The surface this binder covers is a helical patch of aromatic and aliphatic side chains, edged by charged residues and neighbouring loops. It belongs to a bacterial mechanosensitive ion channel family protein, and the sequence here may be one domain of it. The binder is a nanobody. Every structure and every effect on binding described here comes from computation, not experiment.

Target sequence: MASAITTNYSLPERELSVRVQVGVSYDSDLEHVEKVTIEVAKEVMEEIVGDELSFEPFIRYHTFADFSINFTVIMRGREFMDQYILIHELVKKLHERYKKEGIEIPFPIRTVHMKETRP

Starting nanobody: QVQLQESGGGLVQAGGSLRLSCKASGIIFSISAMTWYRQAPGKERELVALILRDGFAKTVDSVKGRFTISRDNVQNTVYLEMNNLKPEDTAVYYCNARTGSRRQHYWGQGTQVTVSS

A model of the two together, with the target as the first chain:
Amino acid sequence: MASAITTNYSLPERELSVRVQVGVSYDSDLEHVEKVTIEVAKEVMEEIVGDELSFEPFIRYHTFADFSINFTVIMRGREFMDQYILIHELVKKLHERYKKEGIEIPFPIRTVHMKETRP
Amino acid sequence: QVQLQESGGGLVQAGGSLRLSCKASGIIFSISAMTWYRQAPGKERELVALILRDGFAKTVDSVKGRFTISRDNVQNTVYLEMNNLKPEDTAVYYCNARTGSRRQHYWGQGTQVTVSS
Repeated sequence: MASAITTNYSLPERELSVRVQVGVSYDSDLEHVEKVTIEVAKEVMEEIVGDELSFEPFIRYHTFADFSINFTVIMRGREFMDQYILIHELVKKLHERYKKEGIEIPFPIRTVHMKETRP
Repeated sequence: QVQLQESGGGLVQAGGSLRLSCKASGIIFSISAMTWYRQAPGKERELVALILRDGFAKTVDSVKGRFTISRDNVQNTVYLEMNNLKPEDTAVYYCNARTGSRRQHYWGQGTQVTVSS
């Protein structure tokens, strides 16, 4: 085995809350949305973080907005990098799963911040 | 026998540009998350930019608009293009691969970037 110099540097472990804002149409079945969303969040956490946290993701509905009922998806990561990966993967998998389940997203999650379309 | 080999560092004047490369072997590059970290003397190693297997890329705010990460899955190489370099960018830059399992990280030796004022 040729010796590659690989620095064995251990990143600090920091359990961190990862929160994603999602909106669904007012016509949505909120019990169904919650069930489906938690299923997807569990899959994403298992793939990215693994079983070590024993944290169960959940959602919290909080706002009746102009076009959507908004909620937050709560997940946990174990290192700083997890936040970027978890959010990215959750958004992709939710989009796919909501399309399959007939759940409508009036605003794309990836563009919800800083919609500067009004004066 | 995982190998990550950084290259492209050096001395550059403020405002200048460098392109770092990291060639990987011994891992399945196409499914790995690739990251650049940097460490200045006396400081902790910090994330600079990451790129996921599908090409999703993120840079930290301090280098946003100046640094661009990209990957070539055919050549098993990740790049960091650094423009408008500042003295505070001076550090050893490390390539990191996270592959297959969460929290399994492989590190390169690092390449020195020195930005003179």

Numbering runs sequentially along each chain and follows no antibody scheme. At the start, the nanobody's CDR2 loop lies against target Tyr84, Ile85 and His88, its CDR3 loop offers arginines to acidic target residues, and its framework meets target Tyr9, Leu11 and Phe80. Each trial makes substitutions in the running best, which is initially this design.

Trial 1 is F56L/K58L/R103M. Binder Phe56 rests on target His88 and binder Lys58 on target Tyr84, while binder Arg103 forms salt bridges with target Glu13 and Glu52, close to the like charge of target Arg78. Predicted binding under these substitutions is impaired. The variant has no reliable placement on the target, so its contacts cannot be read, but losing the salt bridges may cost more than relieving the repulsion gains.

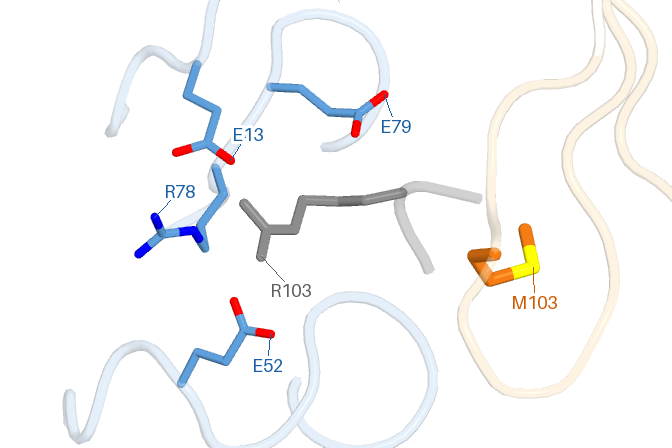
R103M is overlaid on the earlier pose near target Glu13, Glu52 and Arg78, with the old side chain gray, the new one orange and target residues blue. Here and below, any dashes link polar atoms that lie close in one sampled model; the text counts only contacts that most of the models share.

Trial 2, A33G/L50V, shortens two binder side chains: Ala33 in CDR1, which grazes target Met81, and Leu50 in CDR2, which lies against target Tyr84. With both applied, modelled binding is reduced, and the pose is uncertain. Smaller residues plausibly leave gaps over this nonpolar surface, and glycine may also loosen the backbone.

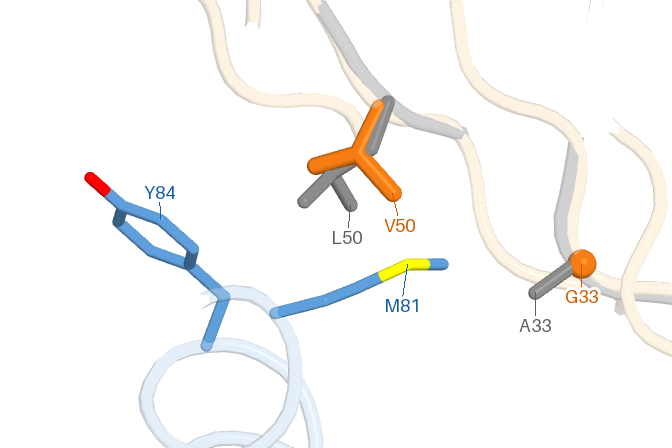
L50V and A33G are overlaid on the earlier pose beside target Met81 and Tyr84.

Trial 3 is D54Q/R103S/Y106F. Binder Asp54, in CDR2, hydrogen-bonds to target His88 and pairs with target Lys92, although target Glu89 puts a like charge nearby. In CDR3, Arg103 holds its glutamate partners and Tyr106 makes no lasting contact. Versus the running best, this variant is predicted to be the weaker binder. No dependable pose emerges, but neutral replacements at 54 and 103 cannot keep the salt bridges, which is a likely cost.

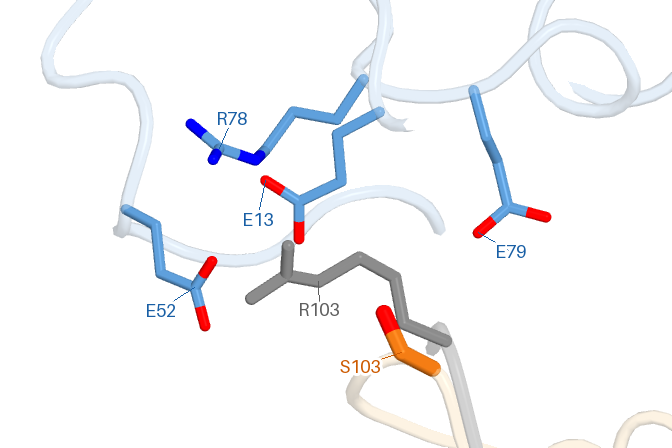
R103S is overlaid on the earlier pose among target Glu13, Glu52, Arg78 and Glu79.

Trial 4, D54G/F56G/R98N, changes two CDR2 residues that meet target His88, along with Arg98 in CDR3. That arginine bridges to target Glu79 and Asp82 and hydrogen-bonds to the backbone of target Ile48. The combination weakens computed affinity and leaves the binding geometry unresolved. Glycines offer the histidine no side chain, and asparagine probably lacks the reach to replace arginine.

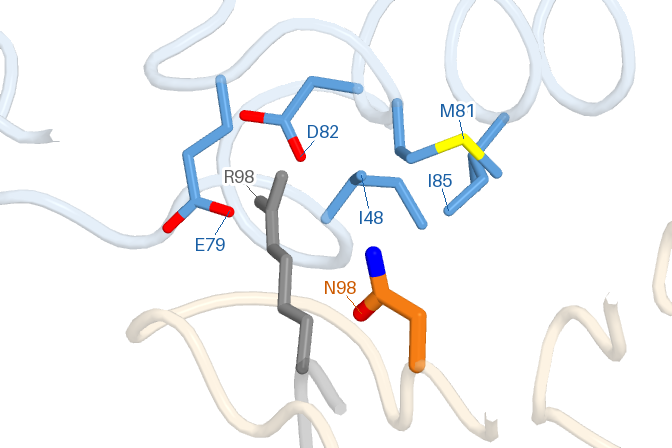
R98N is shown with target Ile48, Glu79, Met81, Asp82 and Ile85.

Trial 5 is L52S/D54Q. Binder Leu52, in CDR2, sits against target Ile85 and His88, near the link from binder Asp54 to target Lys92. Predicted affinity turns out lower. Without a trustworthy pose the reason is conjecture, but a small polar serine seems poor cover for an isoleucine, and the charge pair is again removed.

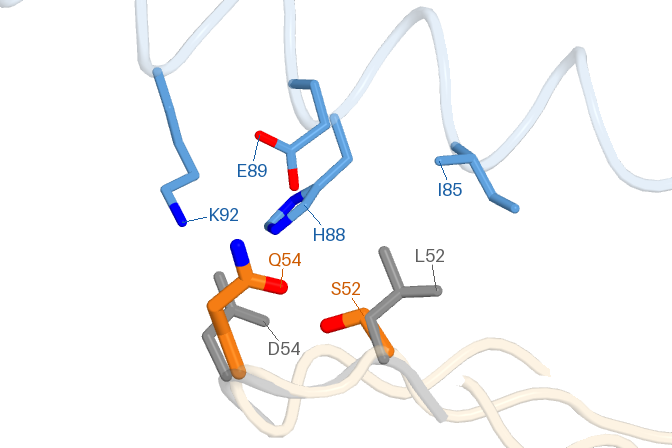
D54Q and L52S are overlaid on the earlier pose by target Ile85, His88, Glu89 and Lys92.

Trial 6, L50V/K58F/R98N, alters both binder residues that lean on target Tyr84, plus the arginine paired with target Glu79 and Asp82. Modelled target engagement is reduced relative to the running best, with no clear pose. The shorter side chains at 50 and 98 may lose contact, though their effects cannot be separated from that of binder Phe58.

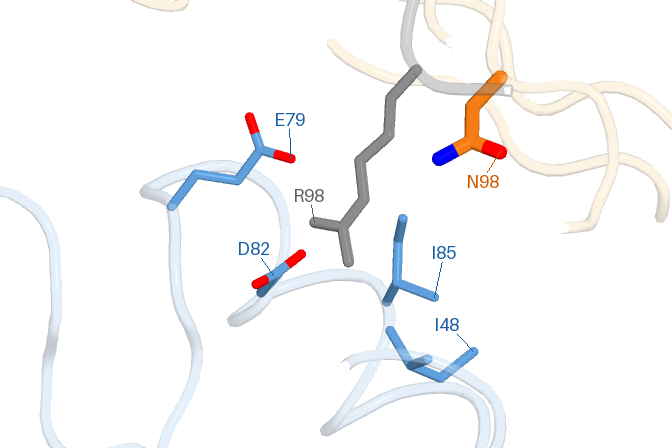
R98N appears beside target Ile48, Glu79, Asp82 and Ile85.

Trial 7 is L52M/R98N, replacing the leucine over target Ile85 and His88 and the same CDR3 arginine. Binding is predicted to be impaired, and the new contacts are unknown. Methionine keeps position 52 nonpolar, so suspicion falls on the asparagine, although it has not been tested alone.

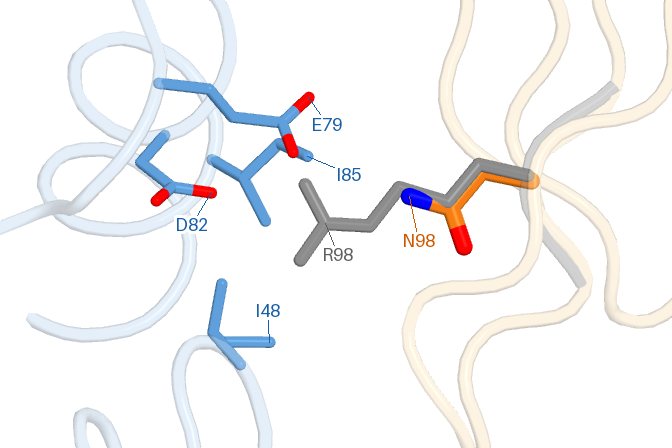
R98N is overlaid on the earlier pose near target Ile48, Glu79, Asp82 and Ile85.

Trial 8, L52H/D54P/F56N, changes the whole group of binder residues around target His88: Leu52, Asp54 and Phe56. With these applied, binding is expected to be reduced. The model settles on no arrangement. Polar replacements probably erode the packing around the histidine, while proline removes the partner of target Lys92 and may distort the turn.

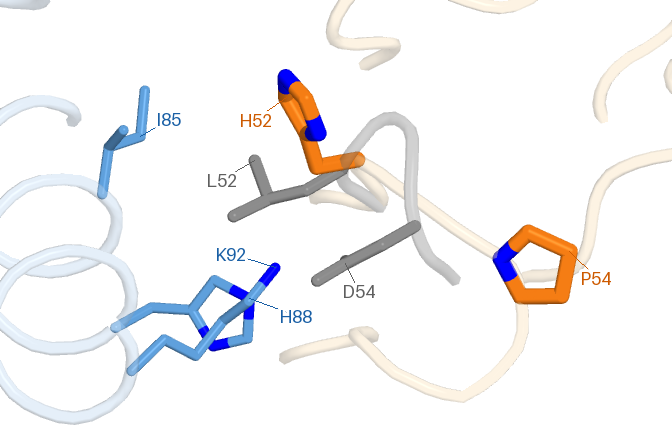
L52H and D54P are overlaid on the earlier pose with target Ile85, His88 and Lys92.

Trial 9 is T35L/F56S/R102L. Binder Thr35 and Arg102 only brush target Met81 and Gly50, respectively, whereas binder Phe56 lies against target His88. The variant is computed to be a weaker binder than the running best, and it cannot be placed with confidence. Loss of the ring at 56 is one explanation, and crowding by the larger residue at 35 is another.

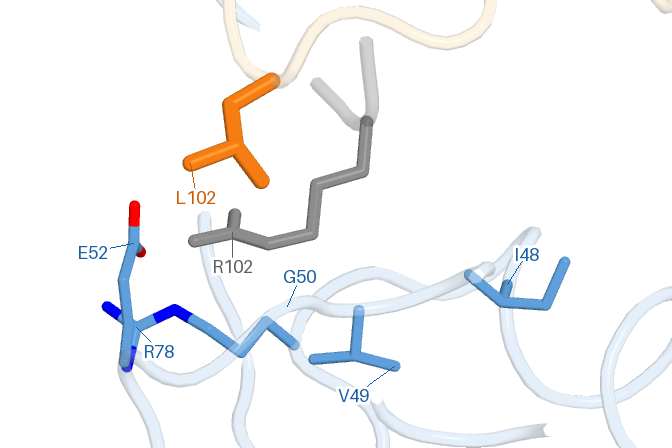
R102L is overlaid on the earlier pose near target Ile48, Val49, Gly50 and Glu52.

Trial 10 is K58L/R103Y/H105D. Besides the lysine on target Tyr84 and the arginine between target Glu13 and Glu52, it changes His105 in CDR3, which touches target Leu11 and hydrogen-bonds to target Glu79. This set weakens predicted affinity. The pose is again doubtful, but making the binder more negative beside a cluster of glutamates probably invites repulsion. The starting design is still the running best.

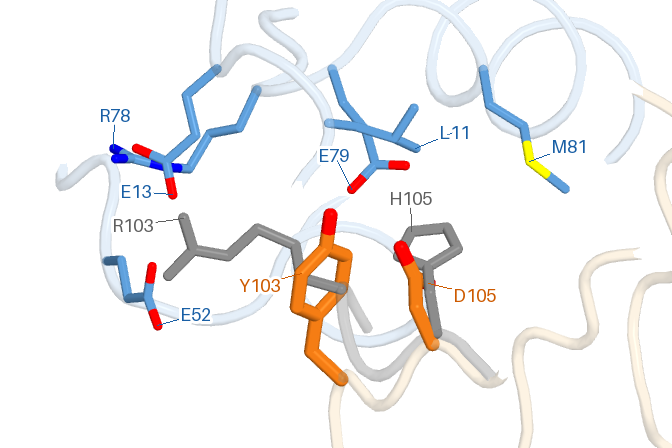
R103Y and H105D are overlaid on the earlier pose among target Leu11, Glu13, Glu52 and Glu79.

Trial 11 is F56Y/K58F/R98F. Binder Phe56 and Lys58 contact target His88 and Tyr84, respectively, and binder Arg98 engages target Glu79, Asp82 and the Ile48 backbone. Predicted affinity turns out higher, and all three substitutions are carried forward. Binder Tyr56 and Phe58 keep their predecessors' partners, while Phe98 lies against target Glu79, Met81 and Ile85.

The pose also shifts. Binder Arg103 leaves target Glu13 and takes over the bonds to target Asp82 and the Ile48 backbone, and binder His105 reaches target Met81. Framework Tyr37 and Arg45 let go of target Leu11 and Tyr9. A plausible reading is that position 98 needs bulk more than charge: phenylalanine covers nonpolar surface that asparagine could not, while another arginine serves the polar partners. Still, no single substitution can claim the gain.

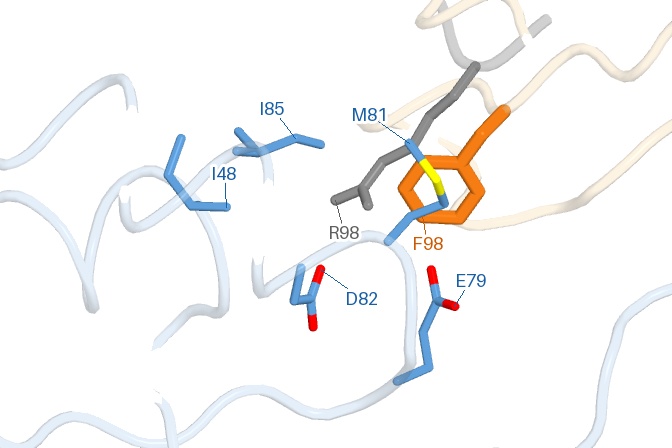
R98F is shown with target Ile48, Glu79, Met81, Asp82 and Ile85.

Trial 12 is L52F/A57T/G100P. Binder Leu52 touches target Ile85 and His88, while Ala57 in CDR2 and Gly100 in CDR3 have no steady partner. Modelled engagement is comparable to the running best, so none of these is kept. Binder Phe52 adds contact with target Tyr84, Pro100 just reaches target Glu47, and Thr57 makes no lasting contact. As the pose shifts, binder Ala33 meets target Ile85, binder Tyr37 meets target Met81 and binder Arg53 pairs with target Glu47. Binder Asp54 escapes the like charge of target Glu89, but Phe98 comes off target Glu79 and Met81. Gains and losses may roughly cancel.

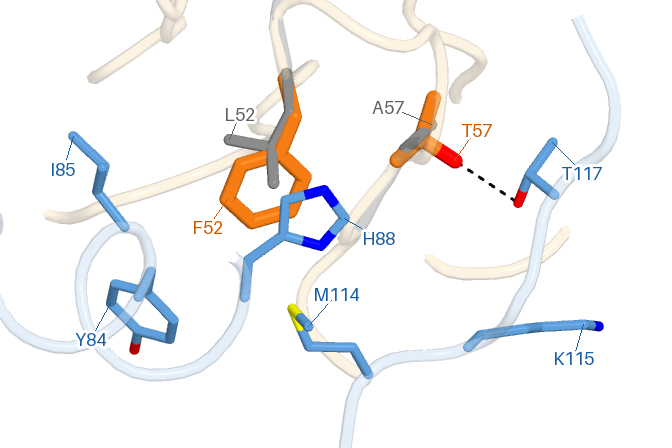
L52F and A57T are shown with target Tyr84, Ile85, His88 and Met114, the old binder overlaid on the new pose.

Trial 13, S32Y/L52F, changes Ser32 in CDR1, which has no stable target contact, and the leucine over target Ile85 and His88. Computed binding under this pair is impaired, and the running best stands. No reliable pose results, so contacts do not explain the decline.

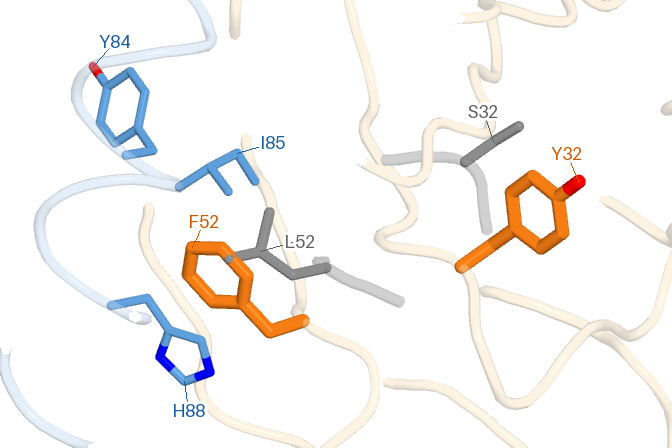
L52F and S32Y appear with target Tyr84, Ile85 and His88.

Trial 14 is A33T/L52F/A57T. Binder Ala33 grazes target Met81, Leu52 covers target Ile85 and His88, and Ala57 has no regular partner. With these applied, predicted binding is greatly enhanced, and the variant becomes the running best. Binder Phe52 spans target Tyr84, Ile85 and His88, Thr33 lightly touches target Met81 and Ile85, and Thr57 remains without a partner. Framework Leu47 gains contact with target Phe80.

Phe52 brings no net gain in the previous two trials, so its value seems to depend on its surroundings. Binder Thr33 may help seat the ring, but this variant differs from that of trial 12 at position 100 too, and such light contacts do not fully explain so large a change.

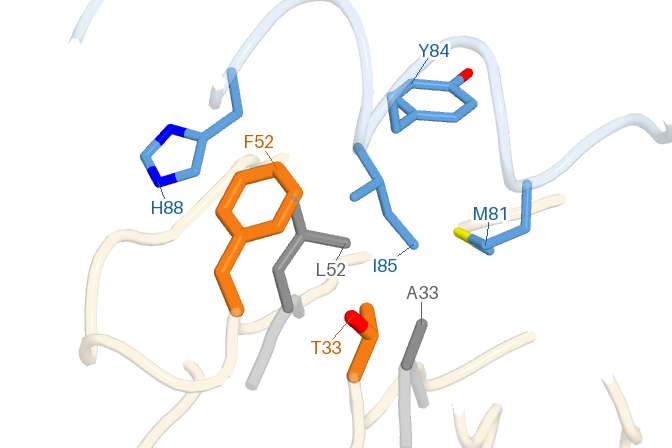
L52F and A33T are shown beside target Met81, Tyr84, Ile85 and His88.

Trial 15, F52M/Y56L, replaces the binder ring that spans target Tyr84, Ile85 and His88 and the neighbouring ring on that histidine. Predicted affinity turns out far lower, with no credible pose, and both rings stay. Methionine and leucine are hydrophobic too, which suggests that broad, flat shape matters at one or both positions.

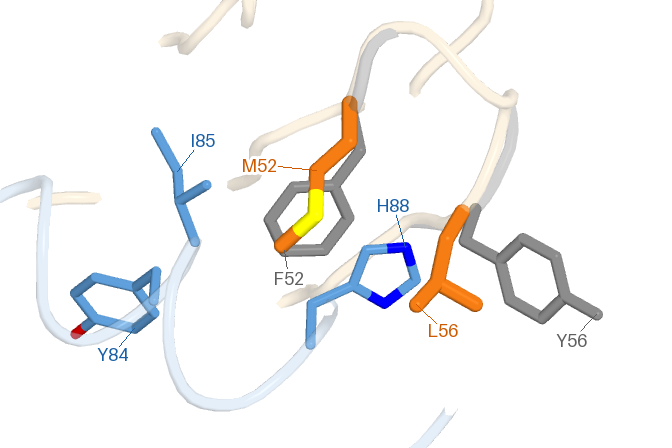
F52M and Y56L are overlaid on the earlier pose against target Tyr84, Ile85 and His88.

Trial 16 is S32Y/G100P. Neither binder Ser32 nor Gly100 holds a steady contact with the target. Modelled engagement is improved relative to the running best, and both substitutions are kept. Binder Pro100 now nestles against target Ile48 and Ile85, while Tyr32 finds no lasting partner. Proline may add nonpolar contact and stiffen CDR3, although an indirect role for the tyrosine cannot be excluded. Both appear in earlier variants that bring no gain, so any benefit probably depends on the rest of the design.

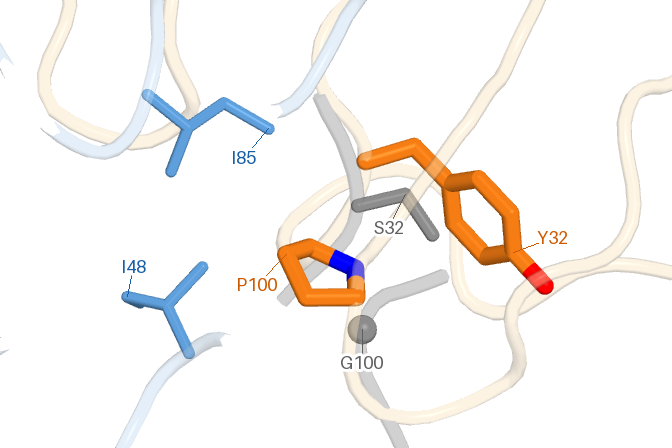
G100P and S32Y are shown with target Ile48 and Ile85.

The overall best design is that of trial 16, carrying S32Y/A33T/L52F/F56Y/A57T/K58F/R98F/G100P. It is predicted to bind far better than the start, and its interface is modelled with confidence.

Final nanobody: QVQLQESGGGLVQAGGSLRLSCKASGIIFSIYTMTWYRQAPGKERELVALIFRDGYTFTVDSVKGRFTISRDNVQNTVYLEMNNLKPEDTAVYYCNAFTPSRRQHYWGQGTQVTVSS

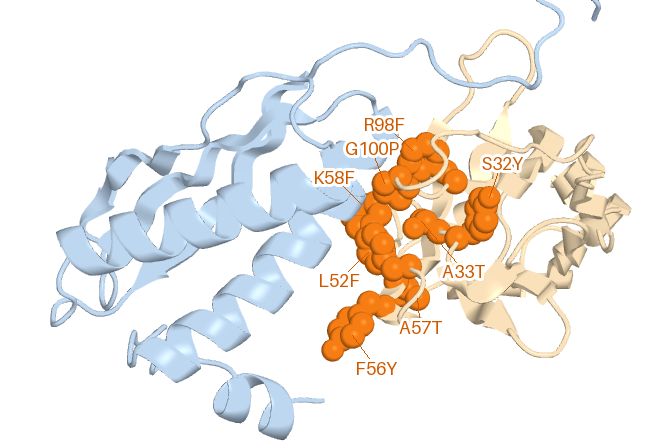
The whole final complex is shown with the target pale blue, the binder pale orange and the side chains that differ from the start as orange spheres.

Against this target, the predictions favor broad aromatic cover of the helix bearing Met81, Tyr84, Ile85 and His88. Binder Phe52, Tyr56, Phe58 and Phe98 supply it, supported by Leu50 and Thr35. Framework Tyr37 and Leu47 cover target Phe80, and in this setting binder Pro100 fits against target Ile48 and Ile85. The largest gain comes with threonines at binder positions 33 and 57 alongside Phe52, although their separate roles are unresolved.

Around that core, the predictions favor keeping complementary polar groups: binder Asp54 for target His88 and Lys92, binder Arg103 for target Asp82 and the Ile48 backbone, and binder His105 for target Glu79. Because substitutions always come in groups, the warnings apply most firmly to the combinations tried. They argue against small or polar residues at binder position 52, losing the ring at 56, shortening 50, placing asparagine at 98, removing the charge at 54 or 103, and putting an acid at 105.